Side-chain swaps in an antibody Fv modeled against HPr

The target is the bacterial phosphocarrier protein HPr. Its site is mostly helical, comprising V16, R17, A20, R21, S23, K24, E27 and H28 in one stretch, and L47, L48, N49, S52 and K53 in another, preceded by loop residues K45 and S46.

Target sequence: MVSRIIEITNKSGLHVRPAARLSKAAEHCSSKVEIVYEGTVINAKSLLNIVSKAIAKGTEVELRCTGTNEEEDLEYMAEAFQNLE

Starting Fv: VH: DVQLQESGPSLVKPSQTLSLTCSVTGDSITSDSWSWIRKFPGNRLEYMGYVLPDGDTYYNPSLKSRISITRDTSKNQYYLDLNSVTTEDTATYYCANDEAEYWGQGTLVTVSA VL: DIVLTQSPATLSVTPGNSVSLSCRASQSIDDLLHWYQQKSHESPRLLIKYTDMLASGIPSRFRGRGRGTRFRLSINSVETEDFGMYFCQQILQVLMTFGGGTKLEIK

The predicted pose of the binder on its target:
Amino acid sequence: MVSRIIEITNKSGLHVRPAARLSKAAEHCSSKVEIVYEGTVINAKSLLNIVSKAIAKGTEVELRCTGTNEEEDLEYMAEAFQNLE
Amino acid sequence: DVQLQESGPSLVKPSQTLSLTCSVTGDSITSDSWSWIRKFPGNRLEYMGYVLPDGDTYYNPSLKSRISITRDTSKNQYYLDLNSVTTEDTATYYCANDEAEYWGQGTLVTVSA
Amino acid sequence: DIVLTQSPATLSVTPGNSVSLSCRASQSIDDLLHWYQQKSHESPRLLIKYTDMLASGIPSRFRGRGRGTRFRLSINSVETEDFGMYFCQQILQVLMTFGGGTKLEIK
């Protein structure tokens, strides 16, 4: 398992459209992809899990990837977070 | 390897509470989100609500005052309670995992006097 | 509420021919649309996520396309196991509504 702290910088935070982009990106990963927020572990492949927590701009979350390609997937997902609008 | 199975009554009288159980095998219910979806006569599907891994729930606003989704992690089961049913609640009820990727076989519940 | 209108309601096809099913949204939903198949006496099955992402185990003869308000599901060279109901689902709003379905039947 590898992880990184990510700050949510996009204007709307993790509302439905940004959350869907993250979920779609996570679906391309072979790793288990998780977002840790306030002690809650969120399955990043699940749009419903992401949207339901209403994570706002300025929030720090832990991005976790677990699997054979975990380091590559962590970078891919971190880039997806940076490209949110 | 995840399997879901609905169980409960097939006939409920108007004004009663419809109560269904979904038994989950092949994974822990605390590792995913779990949903209830129903299919009315005439093939209309309705997403009823879901429970998150931490136990938080979300309900379809049209059902908000009548619906409850709960779980028992020791039995690896989650439940639907739908209060004050009418004949318009007659449907096939499905349990499903997150975003409905895997579905149970469905159970027909008829609401009739 | 987002309304999804599927057409045609019924589509008759001879196995081996190709078909295209339509789903139209009452407002833009970007690419946030899933497709499901339900055969007789079976539960629904996820076919396509996010307009064009083929779900695991789904044959490559299925293909999704579209954006905004207009979406299509194509089946190249329909096989006998493909007959049944097809539903679209929007996932932009948490209410996650379904279309009314298209019945694909043998001609």

Numbering is sequential along each chain. Binder residues are marked heavy or light, and unmarked residues belong to the target. All structures are models of the complex, and all binding outcomes are predictions drawn from them, not measurements. Each mutant is made from and compared with the reference, the best design so far.

The first mutant is light V94L, in CDR-L3, where the valine has no steady target contact. Recognition of the target is predicted to be better, and this mutant becomes the reference. The leucine packs against V51, while heavy S33 loses its hydrogen bond to N49. The longer side chain probably reaches nonpolar surface that valine cannot.

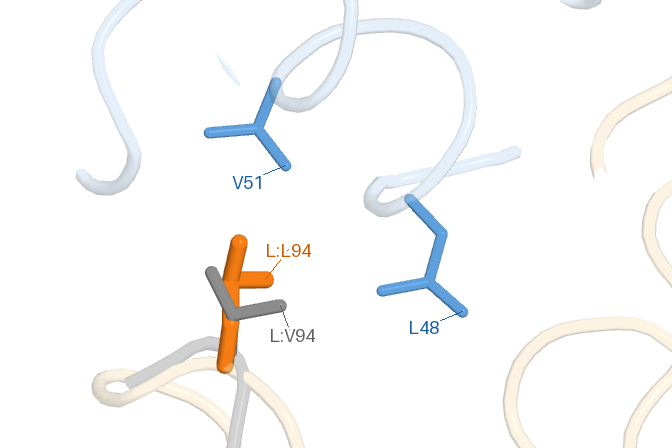
Light V94L near L48 and V51, with the old side chain gray, the new one orange and target residues blue. Each close-up shows one of several predicted models, with close polar atoms joined by dashes; only those that persist from model to model count as bonds in the text.

The next mutant combines heavy D32N/L52D with light D31E. Heavy D32 has no steady contact, heavy L52 rests on S52, and light D31 forms a salt bridge with K24. The net prediction is poorer binding. Heavy D52 still meets S52, but heavy N32 only grazes the target and light E31 loses the bridge. Glutamate keeps the charge, so its extra length may be a poor fit, though the swaps cannot be separated.

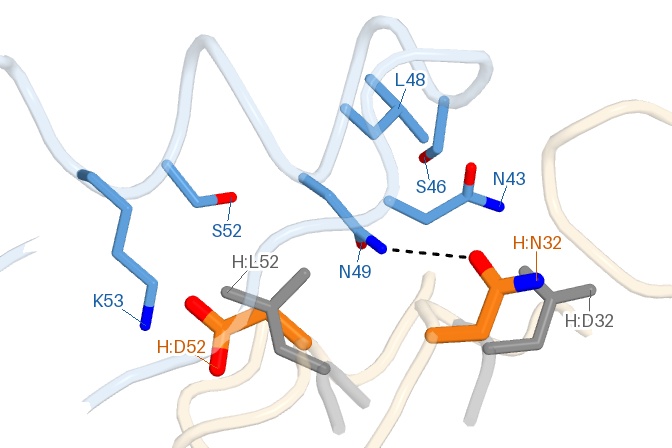
Heavy D32N/L52D near N43, S46, L48, N49, S52 and K53.

Heavy D98S is paired with light D31E/M53V. Heavy D98, in CDR-H3, hydrogen-bonds to S46 and packs on L48, light D31 pairs with K24, and light M53 lies across K24, E27 and H28. When this mutant is modeled, the complex is destabilized. All of those contacts fade or vanish. Heavy E99 picks up a hydrogen bond to S46, apparently too little to compensate.

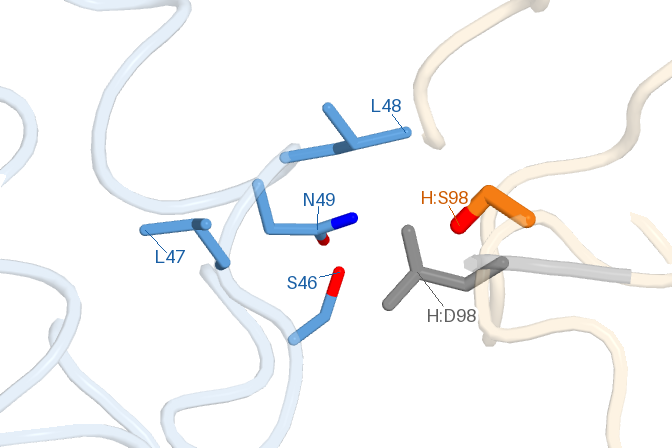
Heavy D98S near S46, L47, L48 and N49.

Light I91S shortens a CDR-L3 residue that packs against L47. Predicted recognition is poorer. The serine only brushes V16 and L47, and although light D31 gains a salt bridge to R21, heavy Y50 and Y58 lose hydrogen bonds to S52 and heavy D56 loses its bridge to K53. In this background, reduced nonpolar cover of L47 is a plausible cost.

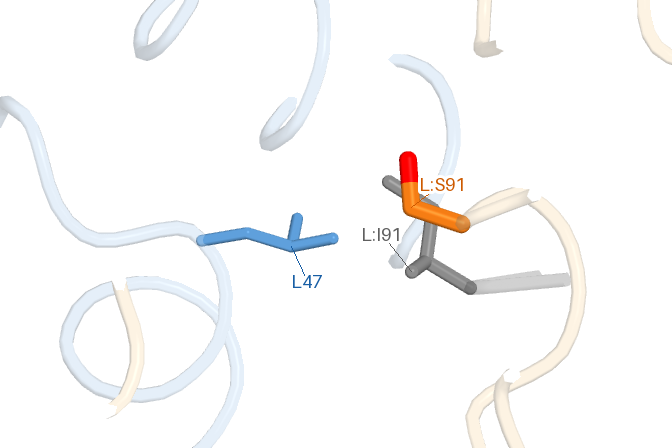
Light I91S beside L47.

In heavy P53D/D98S with light L95V, the proline rests on N49, the aspartate engages S46 and L48, and the leucine has no steady contact. Overall, predicted binding is about unchanged, and the reference stays. Heavy D53 adds a backbone hydrogen bond to N49 and a salt bridge to K53, while heavy D56 loses its own bridge. Heavy S98 holds only L48, and light V95 makes no steady contact. Gains and losses may cancel.

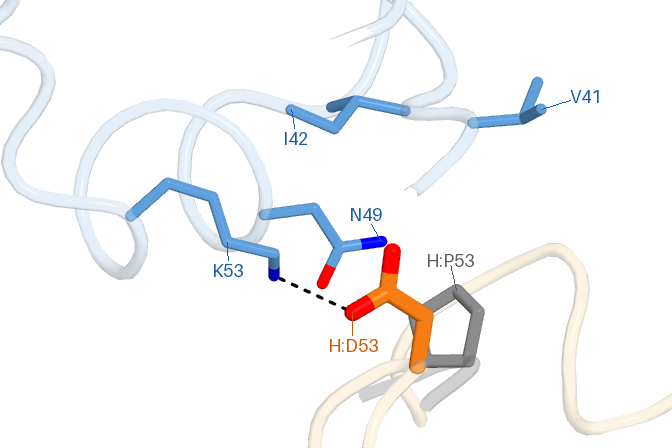
Heavy P53D near V41, I42, N49 and K53.

Heavy D54Q/D98Y with light K49H replaces charged residues that bond to K53, S46 and E27, respectively. The modeled complex is destabilized. Heavy Q54 has no steady contact, heavy Y98 packs only on L48, and light H49 scarcely reaches E27. Giving up these polar pairings together probably outweighs what the ring offers.

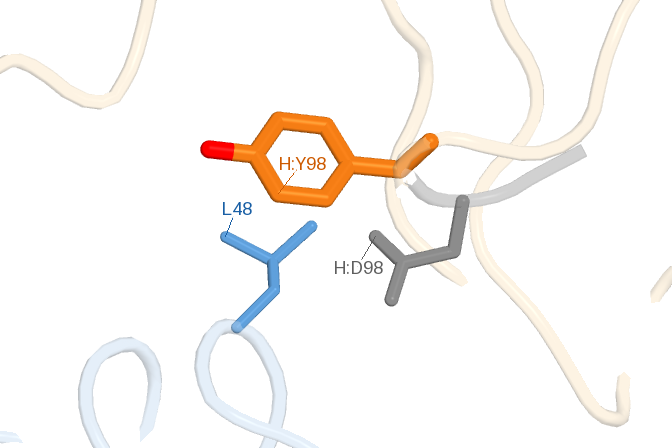
Heavy D98Y beside L48, with the old binder laid onto the new pose.

Heavy Y50M/D54Y is combined with light D31Y. Heavy Y50 packs on L48 and hydrogen-bonds to S52, while heavy D54 and light D31 pair with K53 and K24. The mutant is predicted to recognize the target less well. The methionine keeps L48 but has no hydroxyl for S52, heavy Y54 settles on T40 and V41, and light Y31 only skims the helix. Aromatic bulk seems a poor trade for charge pairing here.

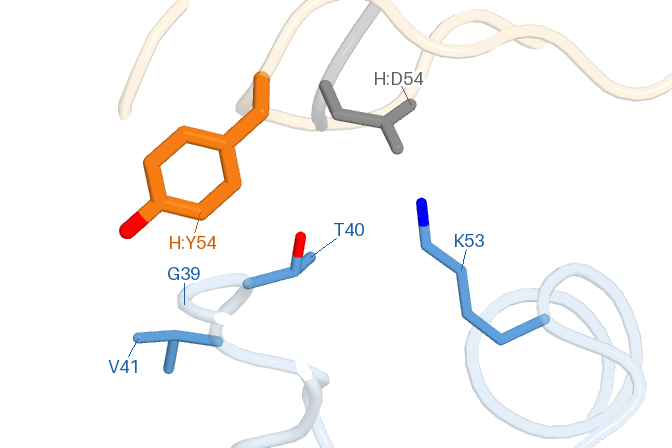
Heavy D54Y near G39, T40, V41 and K53.

In heavy S33Y/D54M/Y58R, the serine lies lightly against S46 and N49, the aspartate pairs with K53, and the tyrosine packs on S52 and bonds to its backbone. The computed result is poorer binding. Heavy Y33 gains packing on L48, but heavy M54 and R58 find no steady partner. Removing an acid and adding a base may be unfavorable near K53.

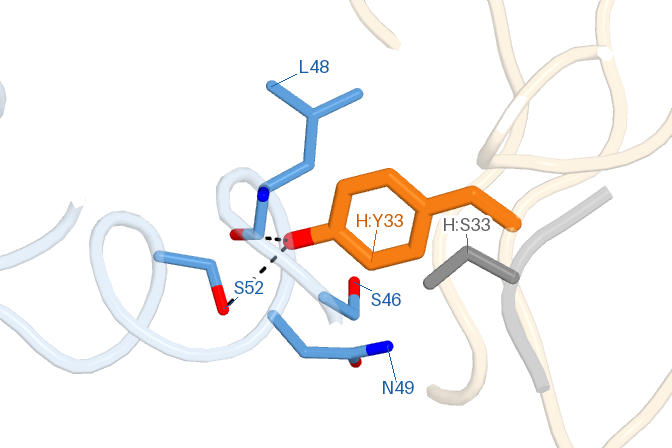
Heavy S33Y near S46, L48, N49 and S52.

Heavy L52R/Y58S/E99V changes the leucine and tyrosine that contact S52, and a glutamate at the margin of S46 and L47. In the model, the complex is destabilized. Heavy R52 still touches S52 and heavy V99 reaches L48, but heavy S58 loses contact. Lost ring packing and added positive charge near K53 are both possible causes.

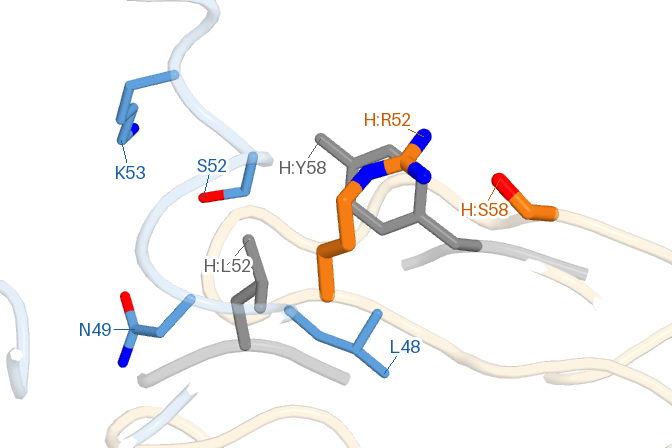
Heavy L52R/Y58S near L48, N49, S52 and K53.

Heavy L52S/Y58Q again alters the residues against S52, joined by light M96Y, where the methionine packs on L48. Predicted recognition is far poorer. Light Y96 keeps L48 and heavy D98 gains backbone hydrogen bonds to L47 and L48, but both heavy-chain replacements largely let go of S52. Thinner packing may contribute, although the contacts do not explain the size of the drop.

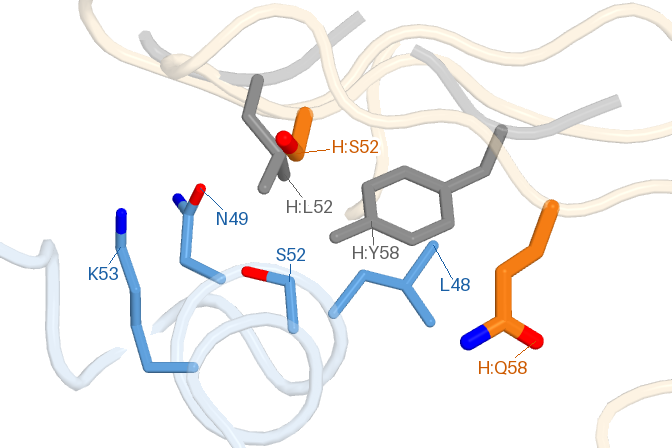
Heavy L52S/Y58Q near L48, N49, S52 and K53.

Heavy D32N is now combined with light M53V/I91S. Heavy D32 has no steady contact, light M53 covers K24, E27 and H28, and light I91 meets L47. On balance, predicted binding improves, and this mutant becomes the reference. Heavy N32 and S33 both hydrogen-bond to N49, light V53 retains K24 and H28, and light D31 adds a bridge to R21. Light S91 remains marginal, and the hydrogen bonds to S52 and the heavy D56 bridge are lost. Each swap appeared earlier in a poorer mutant, so the benefit seems to depend on the combination, perhaps through bonding to N49.

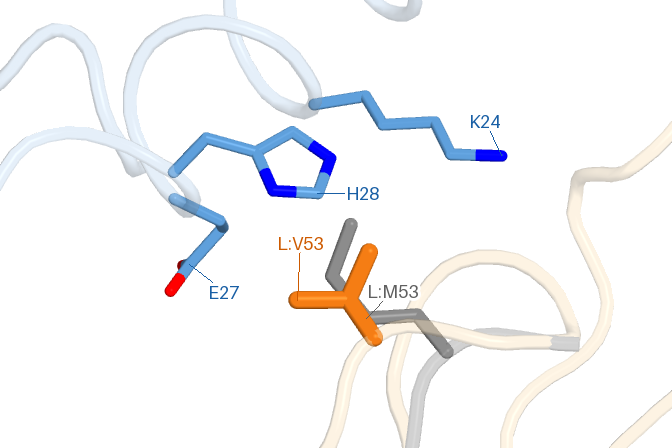
Light M53V near K24, E27 and H28.

Next comes heavy P53D/D54N with light L32I. The proline and aspartate now only graze N49 and K53, respectively, and the leucine packs on A20. When modeled, the complex is stabilized, and these swaps carry into the new reference. Heavy D53 packs on N49 and forms a salt bridge with K53, heavy N54 has no steady contact, and light I32 keeps A20. Shifting the acid along CDR-H2 probably aligns it better with K53, though no mutant isolates this effect.

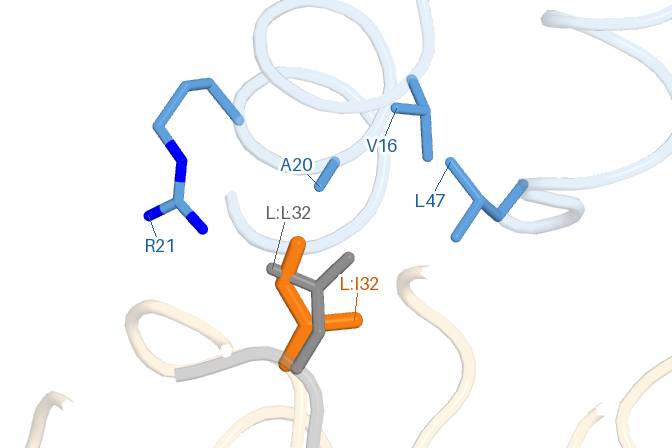
Light L32I near V16, A20, R21 and L47.

Heavy D53Y/E99S with light S91R replaces that acid, a glutamate resting on S46, and the serine near V16 and L47. Recognition is predicted to be poorer. Heavy Y53 keeps N49 and hydrogen-bonds to K53, heavy S99 loses contact, and light R91 hardly reaches L47. A hydrogen bond may not repay the lost salt bridge, and arginine is an unlikely match for a nonpolar patch.

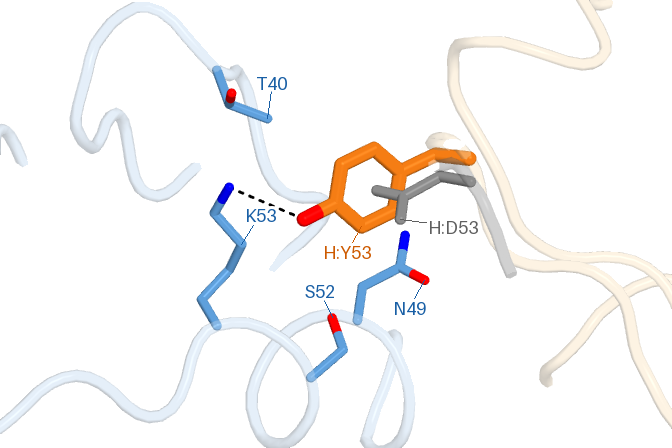
Heavy D53Y near T40, N49, S52 and K53.

In light D31L/Y50D/L94F, the aspartate bridges R21 and K24, the tyrosine lies along A20, S23, K24 and E27 with hydrogen bonds to S23 and K24, and the leucine now packs on L48. The prediction is far poorer binding. The model gives no reliable placement of the Fv, so new contacts cannot be read. Losing both charge pairing and broad aromatic packing on one helix is a likely cause, but the phenylalanine may also contribute.

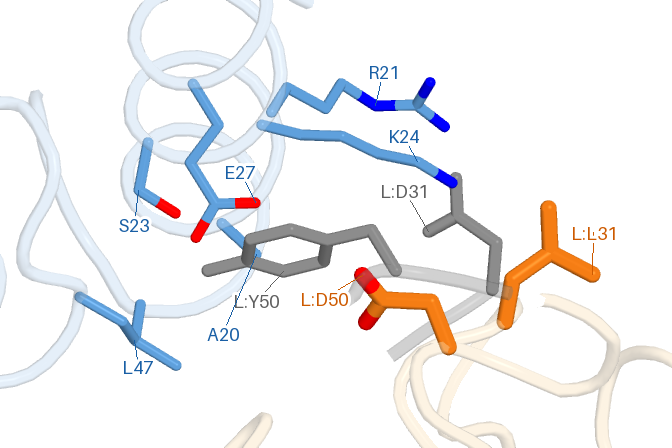
Light D31L/Y50D near A20, R21, S23, K24, E27 and L47.

Light S28V changes a CDR-L1 residue in glancing contact with R17. The modeled complex is essentially unaffected, and the reference stays. Valine is just as distant, suggesting that this position is peripheral.

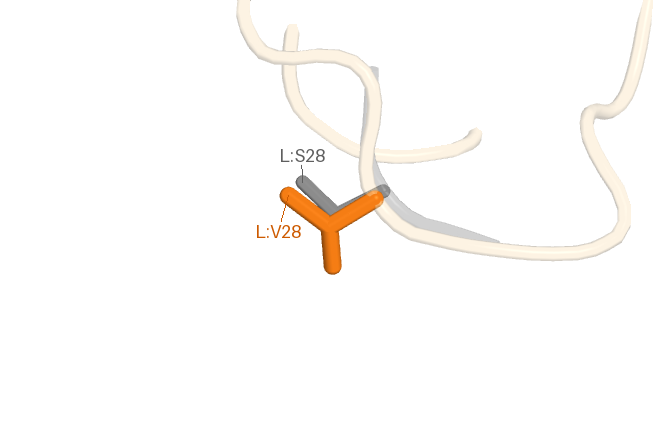
Light S28V, with no target residue close enough to be drawn.

The best design carries heavy D32N/P53D/D54N and light L32I/M53V/I91S/V94L. It is predicted to bind far better than the starting Fv, with a confidently modeled interface.

Final Fv: VH: DVQLQESGPSLVKPSQTLSLTCSVTGDSITSNSWSWIRKFPGNRLEYMGYVLDNGDTYYNPSLKSRISITRDTSKNQYYLDLNSVTTEDTATYYCANDEAEYWGQGTLVTVSA VL: DIVLTQSPATLSVTPGNSVSLSCRASQSIDDILHWYQQKSHESPRLLIKYTDVLASGIPSRFRGRGRGTRFRLSINSVETEDFGMYFCQQSLQLLMTFGGGTKLEIK

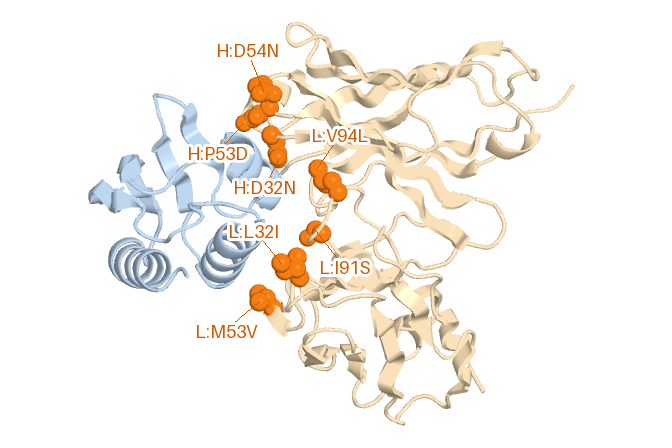
The final complex, with the target pale blue, the binder pale orange and side chains that differ from the start as orange spheres.

The predictions favor a binder that matches the target's charges around a nonpolar center. Aspartates at light 30, 31 and 52 meet R17, R21 and K24, heavy D53 meets K53, and light K49 meets E27. Light Y50 provides a broad ring and hydrogen bonding along the S23 and K24 helix. Nonpolar side chains cover L48 (heavy Y50 and L52, light L94), A20 (light I32) and V16 (light L92), while small polar ones bond to N49 (heavy S33) and S46 (heavy D98). Of the retained swaps, only light V94L shows a predicted benefit on its own.

The predictions disfavor mutants that replace light D31, even with glutamate, remove the ring of light Y50 or heavy Y58, put polar residues at heavy 52, or strip acids from around K53 without supplying another. These cautions come from combined swaps, and light I91S shows that a change unfavorable alone can still belong to a favored design.